Recognition of the Vsr endonuclease by a nanobody

The target was the bacterial DNA mismatch endonuclease Vsr: MNTGPERKVRSILHRMGYRFRLHRKDLPGKPDIILPKYETVVFVHGCFWHRHKGCKDATLPKTRQNFWGNKLEGNVTRDRAKERALRKLKWRVIIVWECETKNLEKISVRLRNLLAPRRLLQF

The starting binder was a nanobody of 115 residues: QVQLVESGGALVQPGGSLRLSCAASGFTIDDYSMRWYRQAPGKEREWVAGMPRDGGSTSYEDSVKGRFTISRDDARNTVYLQMNSLKPEDTAVYYCNVLGDNIYWGQGTQVTVSS

Here is the predicted structure of the unmutated complex.
């Protein structure tokens, strides 16, 4: 049964004890996952639709390459605009790619490291 | 019920000072990041100042650095924005924002800087 990459990321965050919110209209870009306590938003991107560089799952179809190239570049442009808007409002933006959700241990370590308190050792 | 109430907005002359307050009720501010945003007529809301939950350094938007200071008083459960050397460009509705288990906004207080 397909649980989708977004559900995997939410499940990982939940099991690690992180509190998050979904679908907040008071933030630009409609982030998939919001962690207000950590001043962080997470986007979970499909590798094809968001043109994950260097990823085999992001290869353009051999037919209608101009159509697909233009369509997908439009998505990338919108992604960058969303990230800029959120960073201008002082949110940290984390991108999780669909292919990264295939290794749950690796992505769990990455998320915990990114969300770790940065000033723990200075108190 | 969680509530944030901003106060202290006023009409002042250029070069003047104001102190904005953001009183929180229904939670304690000691485990929350506190921020100020502002929105001028016809413009998008923009970040002004922040105070992280973990005791990190306060931070400011470039155009207010050295003029504005964010602070808090845990005993009064209140966040402040001290605004000095005010300019007409600082005219806006100022919003308090707190980040913790959820996202909360106040309703705003109007600051007008005009001769």
């Amino acid at each position: 049964m397909n649980t989708g990459p977004e559900r995997k990321v939410r499940s990982i965050l939940h099991r690690m004890g992180y509190r998050f919110r979904l679908h907040r209209k008071d933030l630009p870009g409609k982030p998939d996952i919001i962690l207000p306590k950590y001043e962080t938003v997470v986007f979970v991107h499909g590798c094809f639709w968001h043109r994950h560089k260097g990823c085999k799952d992001a290869t353009l179809p051999k037919t209608r390459q101009n159509f697909w190239g233009n369509k997908l570049e439009g998505n990338v442009t919108r992604d960058r605009a969303k990230e800029r808007a959120l960073r201008k409002l002082k949110w940290r933006v984390i991108i999780v790619w669909e292919c990264e959700t295939k290794n749950l241990e690796k992505i769990s370590v990455r998320l915990r490291n990114l969300l770790a308190p940065r000033r723990l050792l200075q108190f | 019920q969680v509530q944030l109430v901003e106060s202290g907005g006023a009409l002042v002359q250029p070069g003047g000072s104001l102190r904005l307050s953001c009183a929180a009720s229904g939670f304690t501010i000691d485990d929350y990041s506190m921020r100020w945003y502002r929105q001028a007529p016809g413009k998008e809301r923009e970040w002004v100042a922040g105070m992280p939950r973990d005791g990190g350094s306060t931070s400011y938007e470039d155009s207010v650095k050295g003029r504005f200071t964010i602070s808090r008083d845990d005993a009064r459960n209140t966040v402040y924005l001290q605004m000095n050397s005010l300019k007409p460009e600082d005219t806006a509705v100022y919003y308090c924002n707190v980040l913790g288990d959820n996202i909360y906004w106040g309703q705003g207080t109007q600051v007008t800087v005009s001769s």

The site consisted largely of loops bearing basic residues (R19, R21, R24, K37 and K90), together with an acidic E39 and the nonpolar P36, L89 and W91. The binder approached it mainly through CDR1, CDR3 and the adjoining framework. Residues are numbered sequentially along each chain, without an antibody numbering scheme.

All structures and binding effects described here came from computation rather than measurement. Each variant carried substitutions in the binder and was compared with the parent, the best design up to that point.

1. Within the binder, G55M/S57Y greatly decreased the predicted affinity. Neither CDR2 position had made steady contact with the target, and the variant could not be placed reliably. Added bulk or the loss of a flexible glycine may have disturbed the loop, but the contacts offered no explanation.

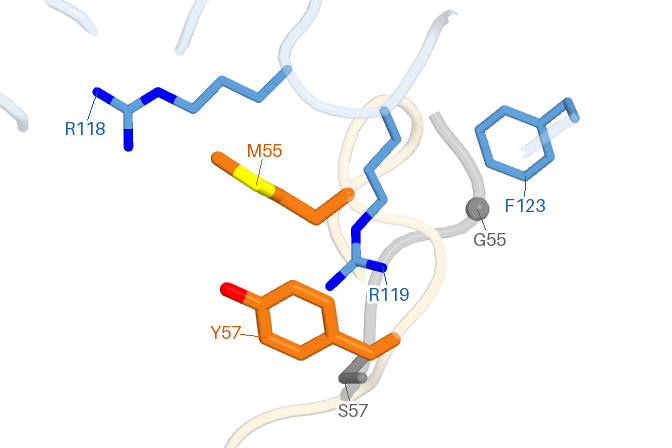
G55M/S57Y near target R118, R119 and F123, with old side chains gray, new ones orange and target residues blue. In every panel, a dashed line is a polar contact in that particular model; the description keeps to bonds found in a majority of the models.

2. In the D54T/N102V variant, the modelled hold on the target was far weaker, and no dependable binding geometry emerged. D54 in CDR2 had only grazed target R118 and R119, whereas N102 in CDR3 had hydrogen-bonded to target R24. A valine side chain cannot form that bond, which may have contributed.

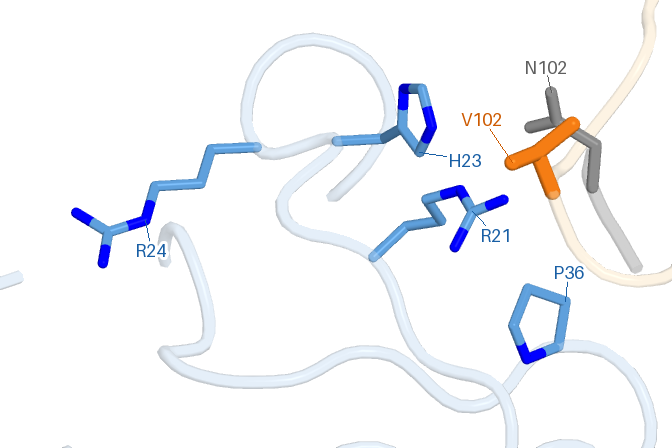
N102V beside target R21, H23, R24 and P36.

3. The predicted affinity of G100F/D101N sank far below the parent's, and its position on the target was uncertain. In CDR3, G100 had made a main-chain hydrogen bond with the backbone of target K37, and D101 a salt bridge with target R19. Phenylalanine might have crowded this close approach, while asparagine removed the charge.

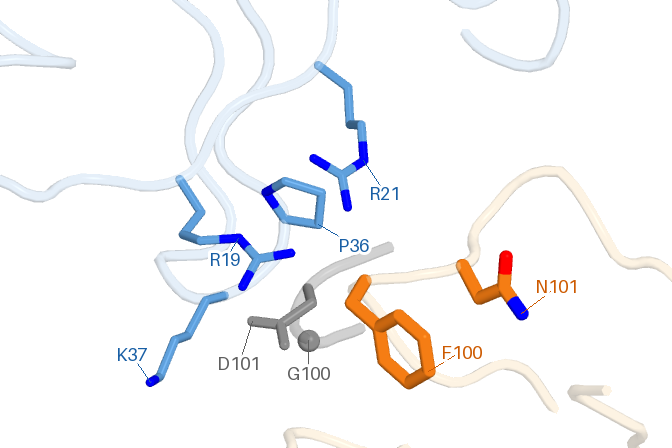
G100F/D101N with target R19, R21, P36 and K37.

4. Binding was computed for R53Y/D101R, which hurt it severely and left no convincing complex. R53 in CDR2 had lain against target K37 despite their like charges. Any relief from removing that repulsion was possibly outweighed by placing an arginine at position 101, near target R19 and R21.

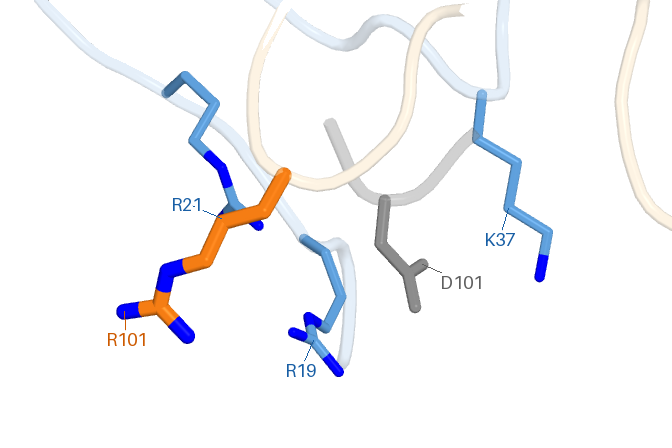
D101R with target R19, R21 and K37.

5. With D54I/I103M, the complex was expected to be much less stable, and its geometry was unresolved. D54 was peripheral, but I103 in CDR3 had rested against target R24, P36 and W91 while its backbone hydrogen-bonded to R24. Flexible methionine may have filled this niche less well than branched isoleucine.

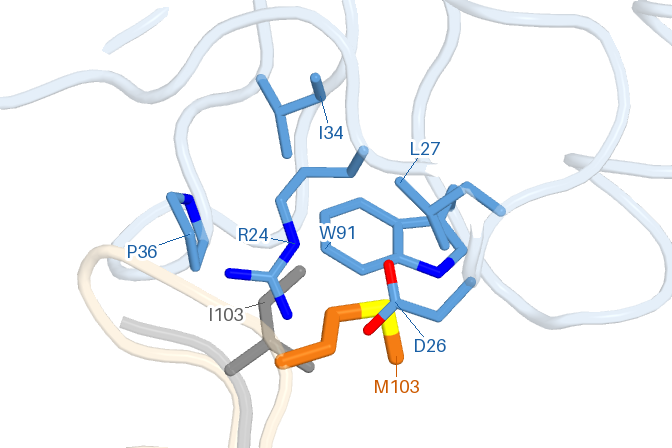
I103M among target R24, D26, L27, I34, P36 and W91.

6. Owing to Y32D/N102D, the predicted interaction was reinforced. Where N102 had offered a hydrogen bond to target R24, the similarly sized D102 formed salt bridges with both R21 and R24, and the neighbouring I103 gained contact with target L27. In CDR1, D32 brushed target K37, whereas the tyrosine had had no steady partner. Both substitutions brought negative charge to a basic surface, a plausible source of their joint benefit. This variant became the parent.

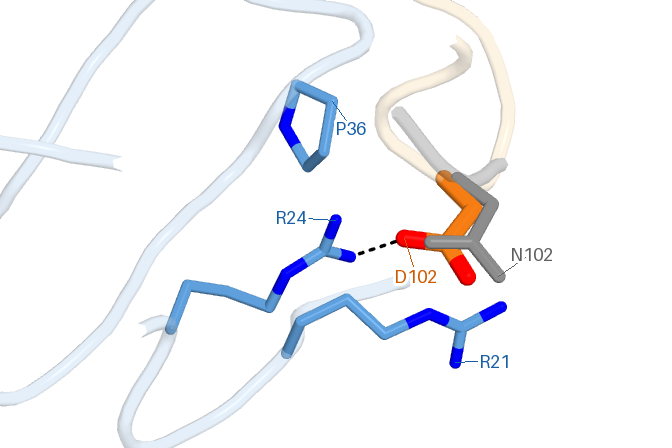
N102D beside target R21, R24 and P36.

7. The D32Y/D54G change did not appreciably alter the predicted affinity. The restored tyrosine lay against target K37, G54 gave up the aspartate's slight contact with target R118 and R119, and binder D101 lost a salt bridge that it made with K37 in the parent. The substitutions were either both of little consequence or offset each other, and the parent was retained.

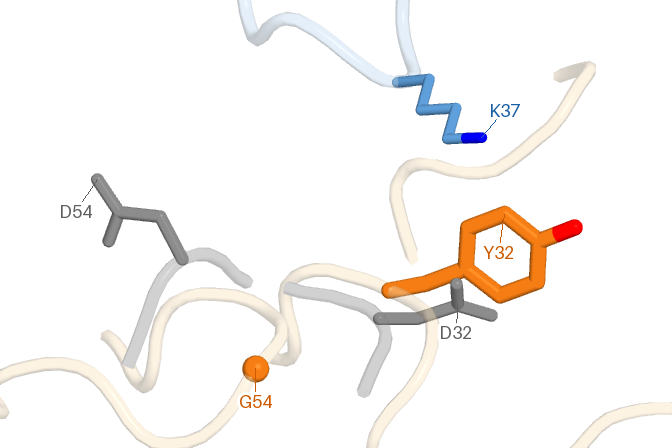
D32Y/D54G with target K37.

8. In the R53D/D101S variant, the computed hold on the target was far weaker. D53 replaced a like-charge encounter with salt bridges to target K37 and R119. S101 kept the backbone hydrogen bond to target R21 but lost the salt bridge to K37. The loss of charge at 101 may have mattered, as may the arginine's lost packing and hydrogen bond with K37. New ion pairs alone did not ensure a better design.

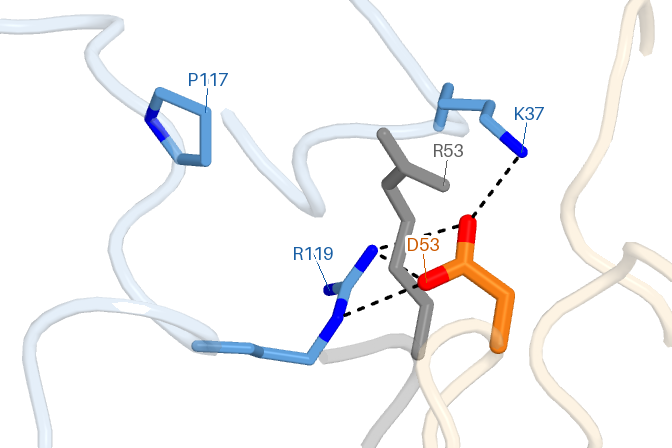
R53D with target K37, P117 and R119.

9. The affinity of L99R/I103L was predicted to fall far below the parent's, with no trustworthy placement on the target. In the parent, both CDR3 residues had leaned on target P36 and W91. The variant put a charge into this nonpolar cluster and shifted a branch point within it, and either could have spoiled the fit.

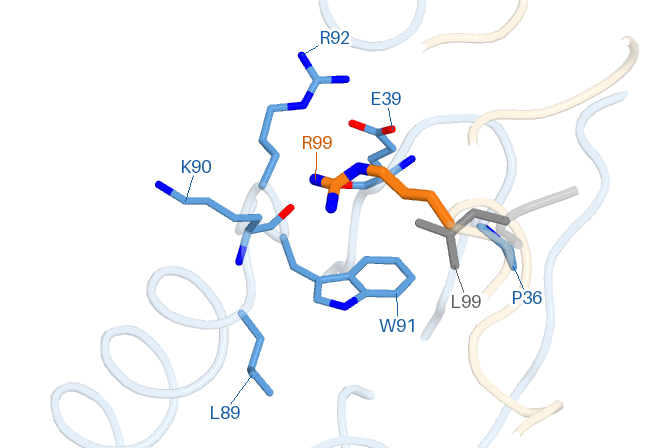
L99R among target P36, E39, L89, K90, W91 and R92.

10. Binding was modelled for R53K/D101M, which greatly impaired it and gave no settled arrangement. Lysine preserved the positive charge at 53, though not arginine's shape, while methionine could not reproduce the salt bridge from D101 to target K37. The result again suggested a role for the acid, without isolating it.

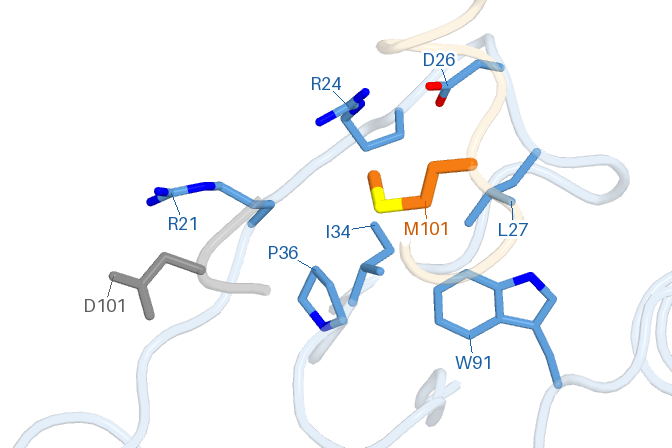
D101M with target R21, R24, D26, L27, I34, P36 and W91.

11. With D31V/L99I, the complex was expected to be much less stable. Valine in CDR1 abolished the salt bridge that D31 made with target R119 in the parent. I99 still touched target P36 and E39 but no longer reached W91, perhaps because isoleucine branches closer to the backbone than leucine. The link from binder D101 to target K37 also disappeared.

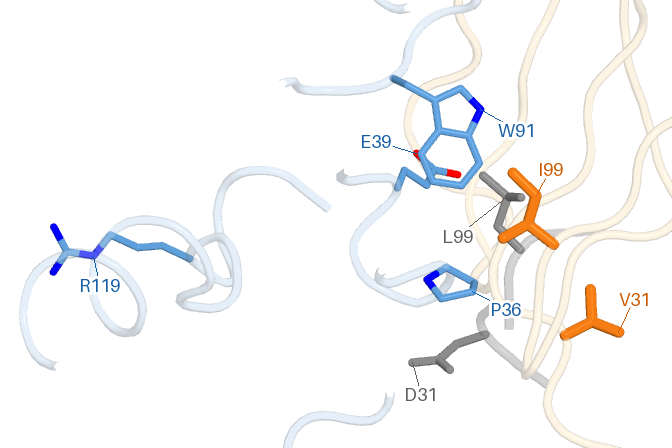
D31V/L99I with target P36, E39, W91 and R119.

12. D54K/L99R undermined the predicted interaction. K54 found no steady partner. R99 kept leucine's contacts with target P36 and W91, formed a salt bridge with E39 and hydrogen-bonded to the backbone of L89 and K90. However, binder R35 lost its own bonds to that same backbone, so the new arginine appeared to compete with an existing one.

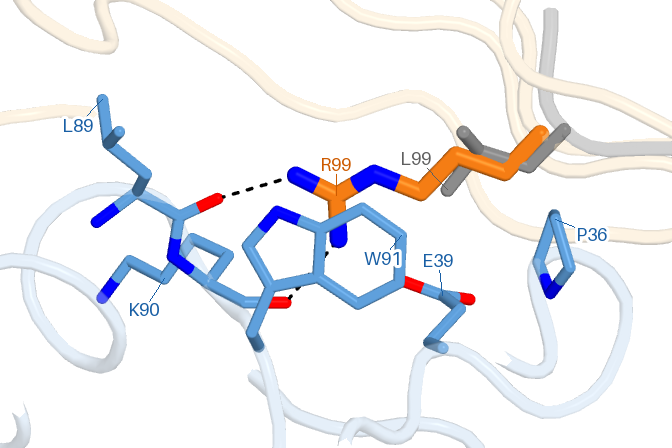
L99R with target P36, E39, L89, K90 and W91.

13. The D31S/D102Y change sharply decreased the predicted affinity. S31 lost the salt bridge to target R119, and Y102, although still lying against target R21, lost those to R21 and R24. Binder I103 also gave up its backbone bond to R24 and its contact with L27. Aromatic packing seemed a poor replacement for charge pairing here.

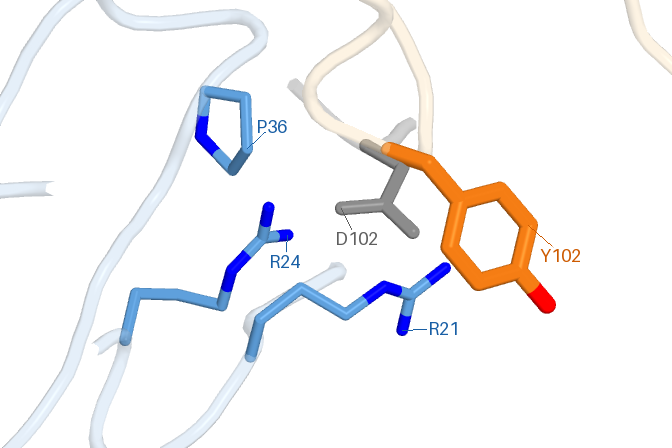
D102Y beside target R21, R24 and P36.

14. In the D54G/G55S variant, the modelled hold on the target was stronger. The faint contact of D54 with target R118 and R119 vanished, and neither new residue touched the target steadily. Elsewhere, binder D32 now formed a salt bridge with target K37. The benefit was therefore probably indirect, perhaps a change in CDR2 conformation that let CDR1 sit better. This variant became the parent.

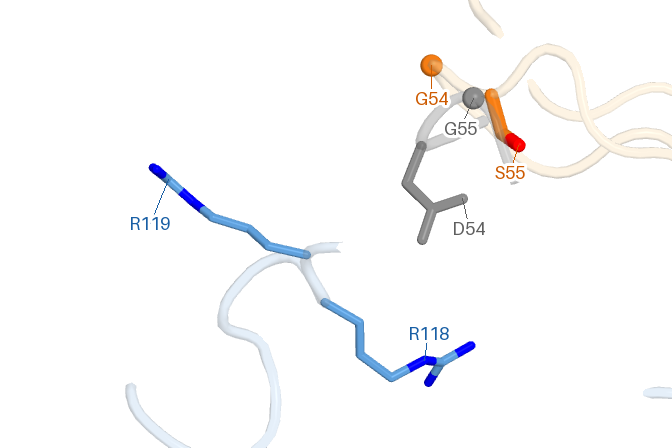
D54G/G55S near target R118 and R119.

15. The predicted affinity of R53L/G100K dropped below the parent's. L53 left target K37 and made a backbone hydrogen bond to target R119. K100 preserved the main-chain bond to K37, so glycine was not essential for it, but the salt bridge from binder D32 to K37 was lost. An added positive charge at this basic site may have been unfavourable.

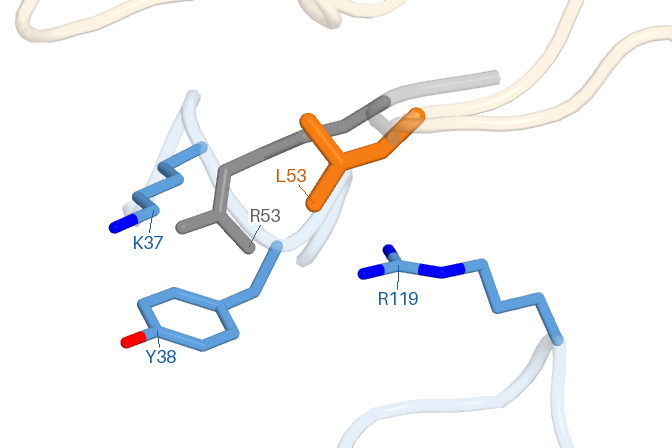
R53L with target K37, Y38 and R119.

16. Binding was computed for D30S/D32Y, which hurt it. Position 30 in CDR1 had no steady target contact before or after, while Y32 forfeited the salt bridge to target K37. That loss was the likelier cause, and it would fit the level result in variant 7, whose parent had not yet formed the bridge.

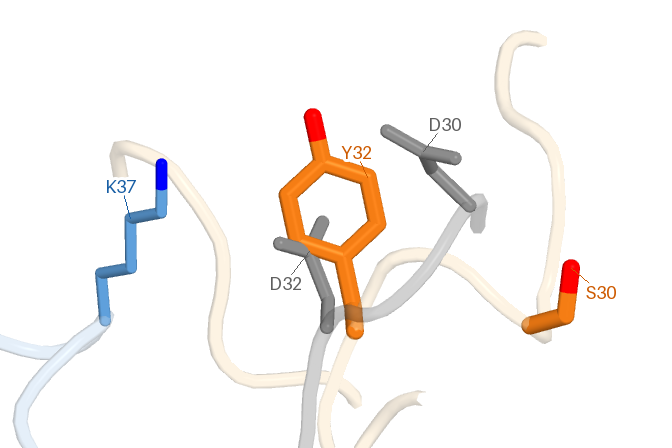
D30S/D32Y with target K37.

17. With L99Y/I103E, the complex was expected to be much less stable, and no credible binding mode was found. Both aliphatic residues facing target P36 and W91 had been replaced, one by a bulky ring and the other by a carboxylate. Negative charge, even close to target R24, apparently did not compensate for disrupting this nonpolar cluster.

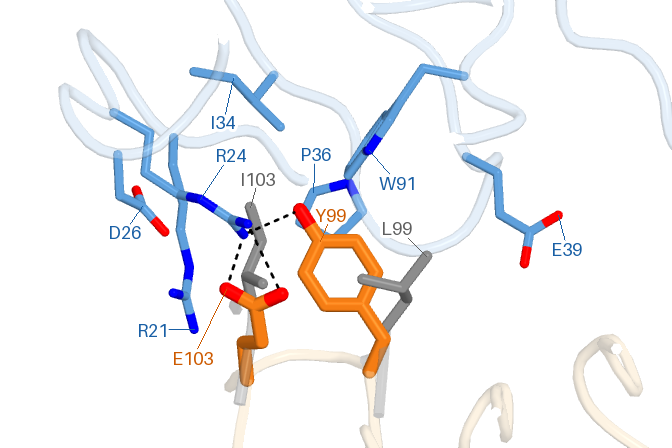
L99Y/I103E among target R21, R24, D26, I34, P36, E39 and W91.

The best design was variant 14, which differed from the starting binder by Y32D/D54G/G55S/N102D: QVQLVESGGALVQPGGSLRLSCAASGFTIDDDSMRWYRQAPGKEREWVAGMPRGSGSTSYEDSVKGRFTISRDDARNTVYLQMNSLKPEDTAVYYCNVLGDDIYWGQGTQVTVSS

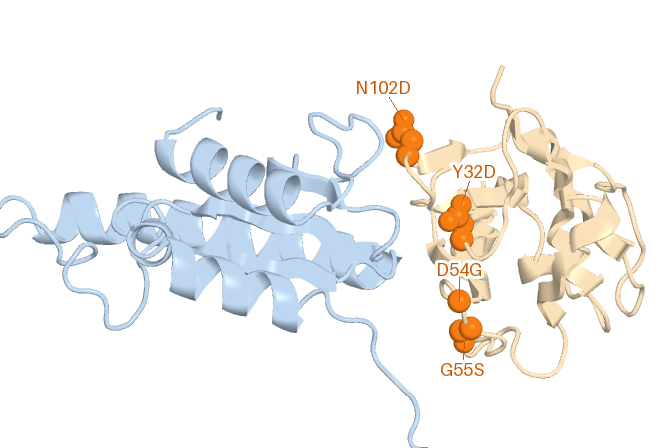
The final complex, with the target pale blue, the binder pale orange and the side chains that differ from the start as orange spheres.

This design was predicted to bind far better than the starting one, although its interface was modelled with only moderate confidence. Because substitutions were always made in pairs, individual contributions remained inferences.

The predictions favoured aspartates facing the target's basic loops, with D102 between R21 and R24 and D32 at K37. They also favoured keeping L99 and I103 against target P36 and W91, where even variants containing their isomers fared badly, and small residues at binder positions 54 and 55. The rest of the interface lay largely in binder residues that were never varied: S33 and R35 engaged target E39, R35 and Y37 bonded to the backbone around L89, W47 rested on K90, and W105 hydrogen-bonded to D26.

The predictions argued against new positive charge in CDR3, bulk at positions 55 and 57, and removal of the acids that paired with the target. Every variant replacing binder D31, R53, G100 or D101 also fared worse, so these were best left in place, even though D31 and D101 made no steady contact in the final complex.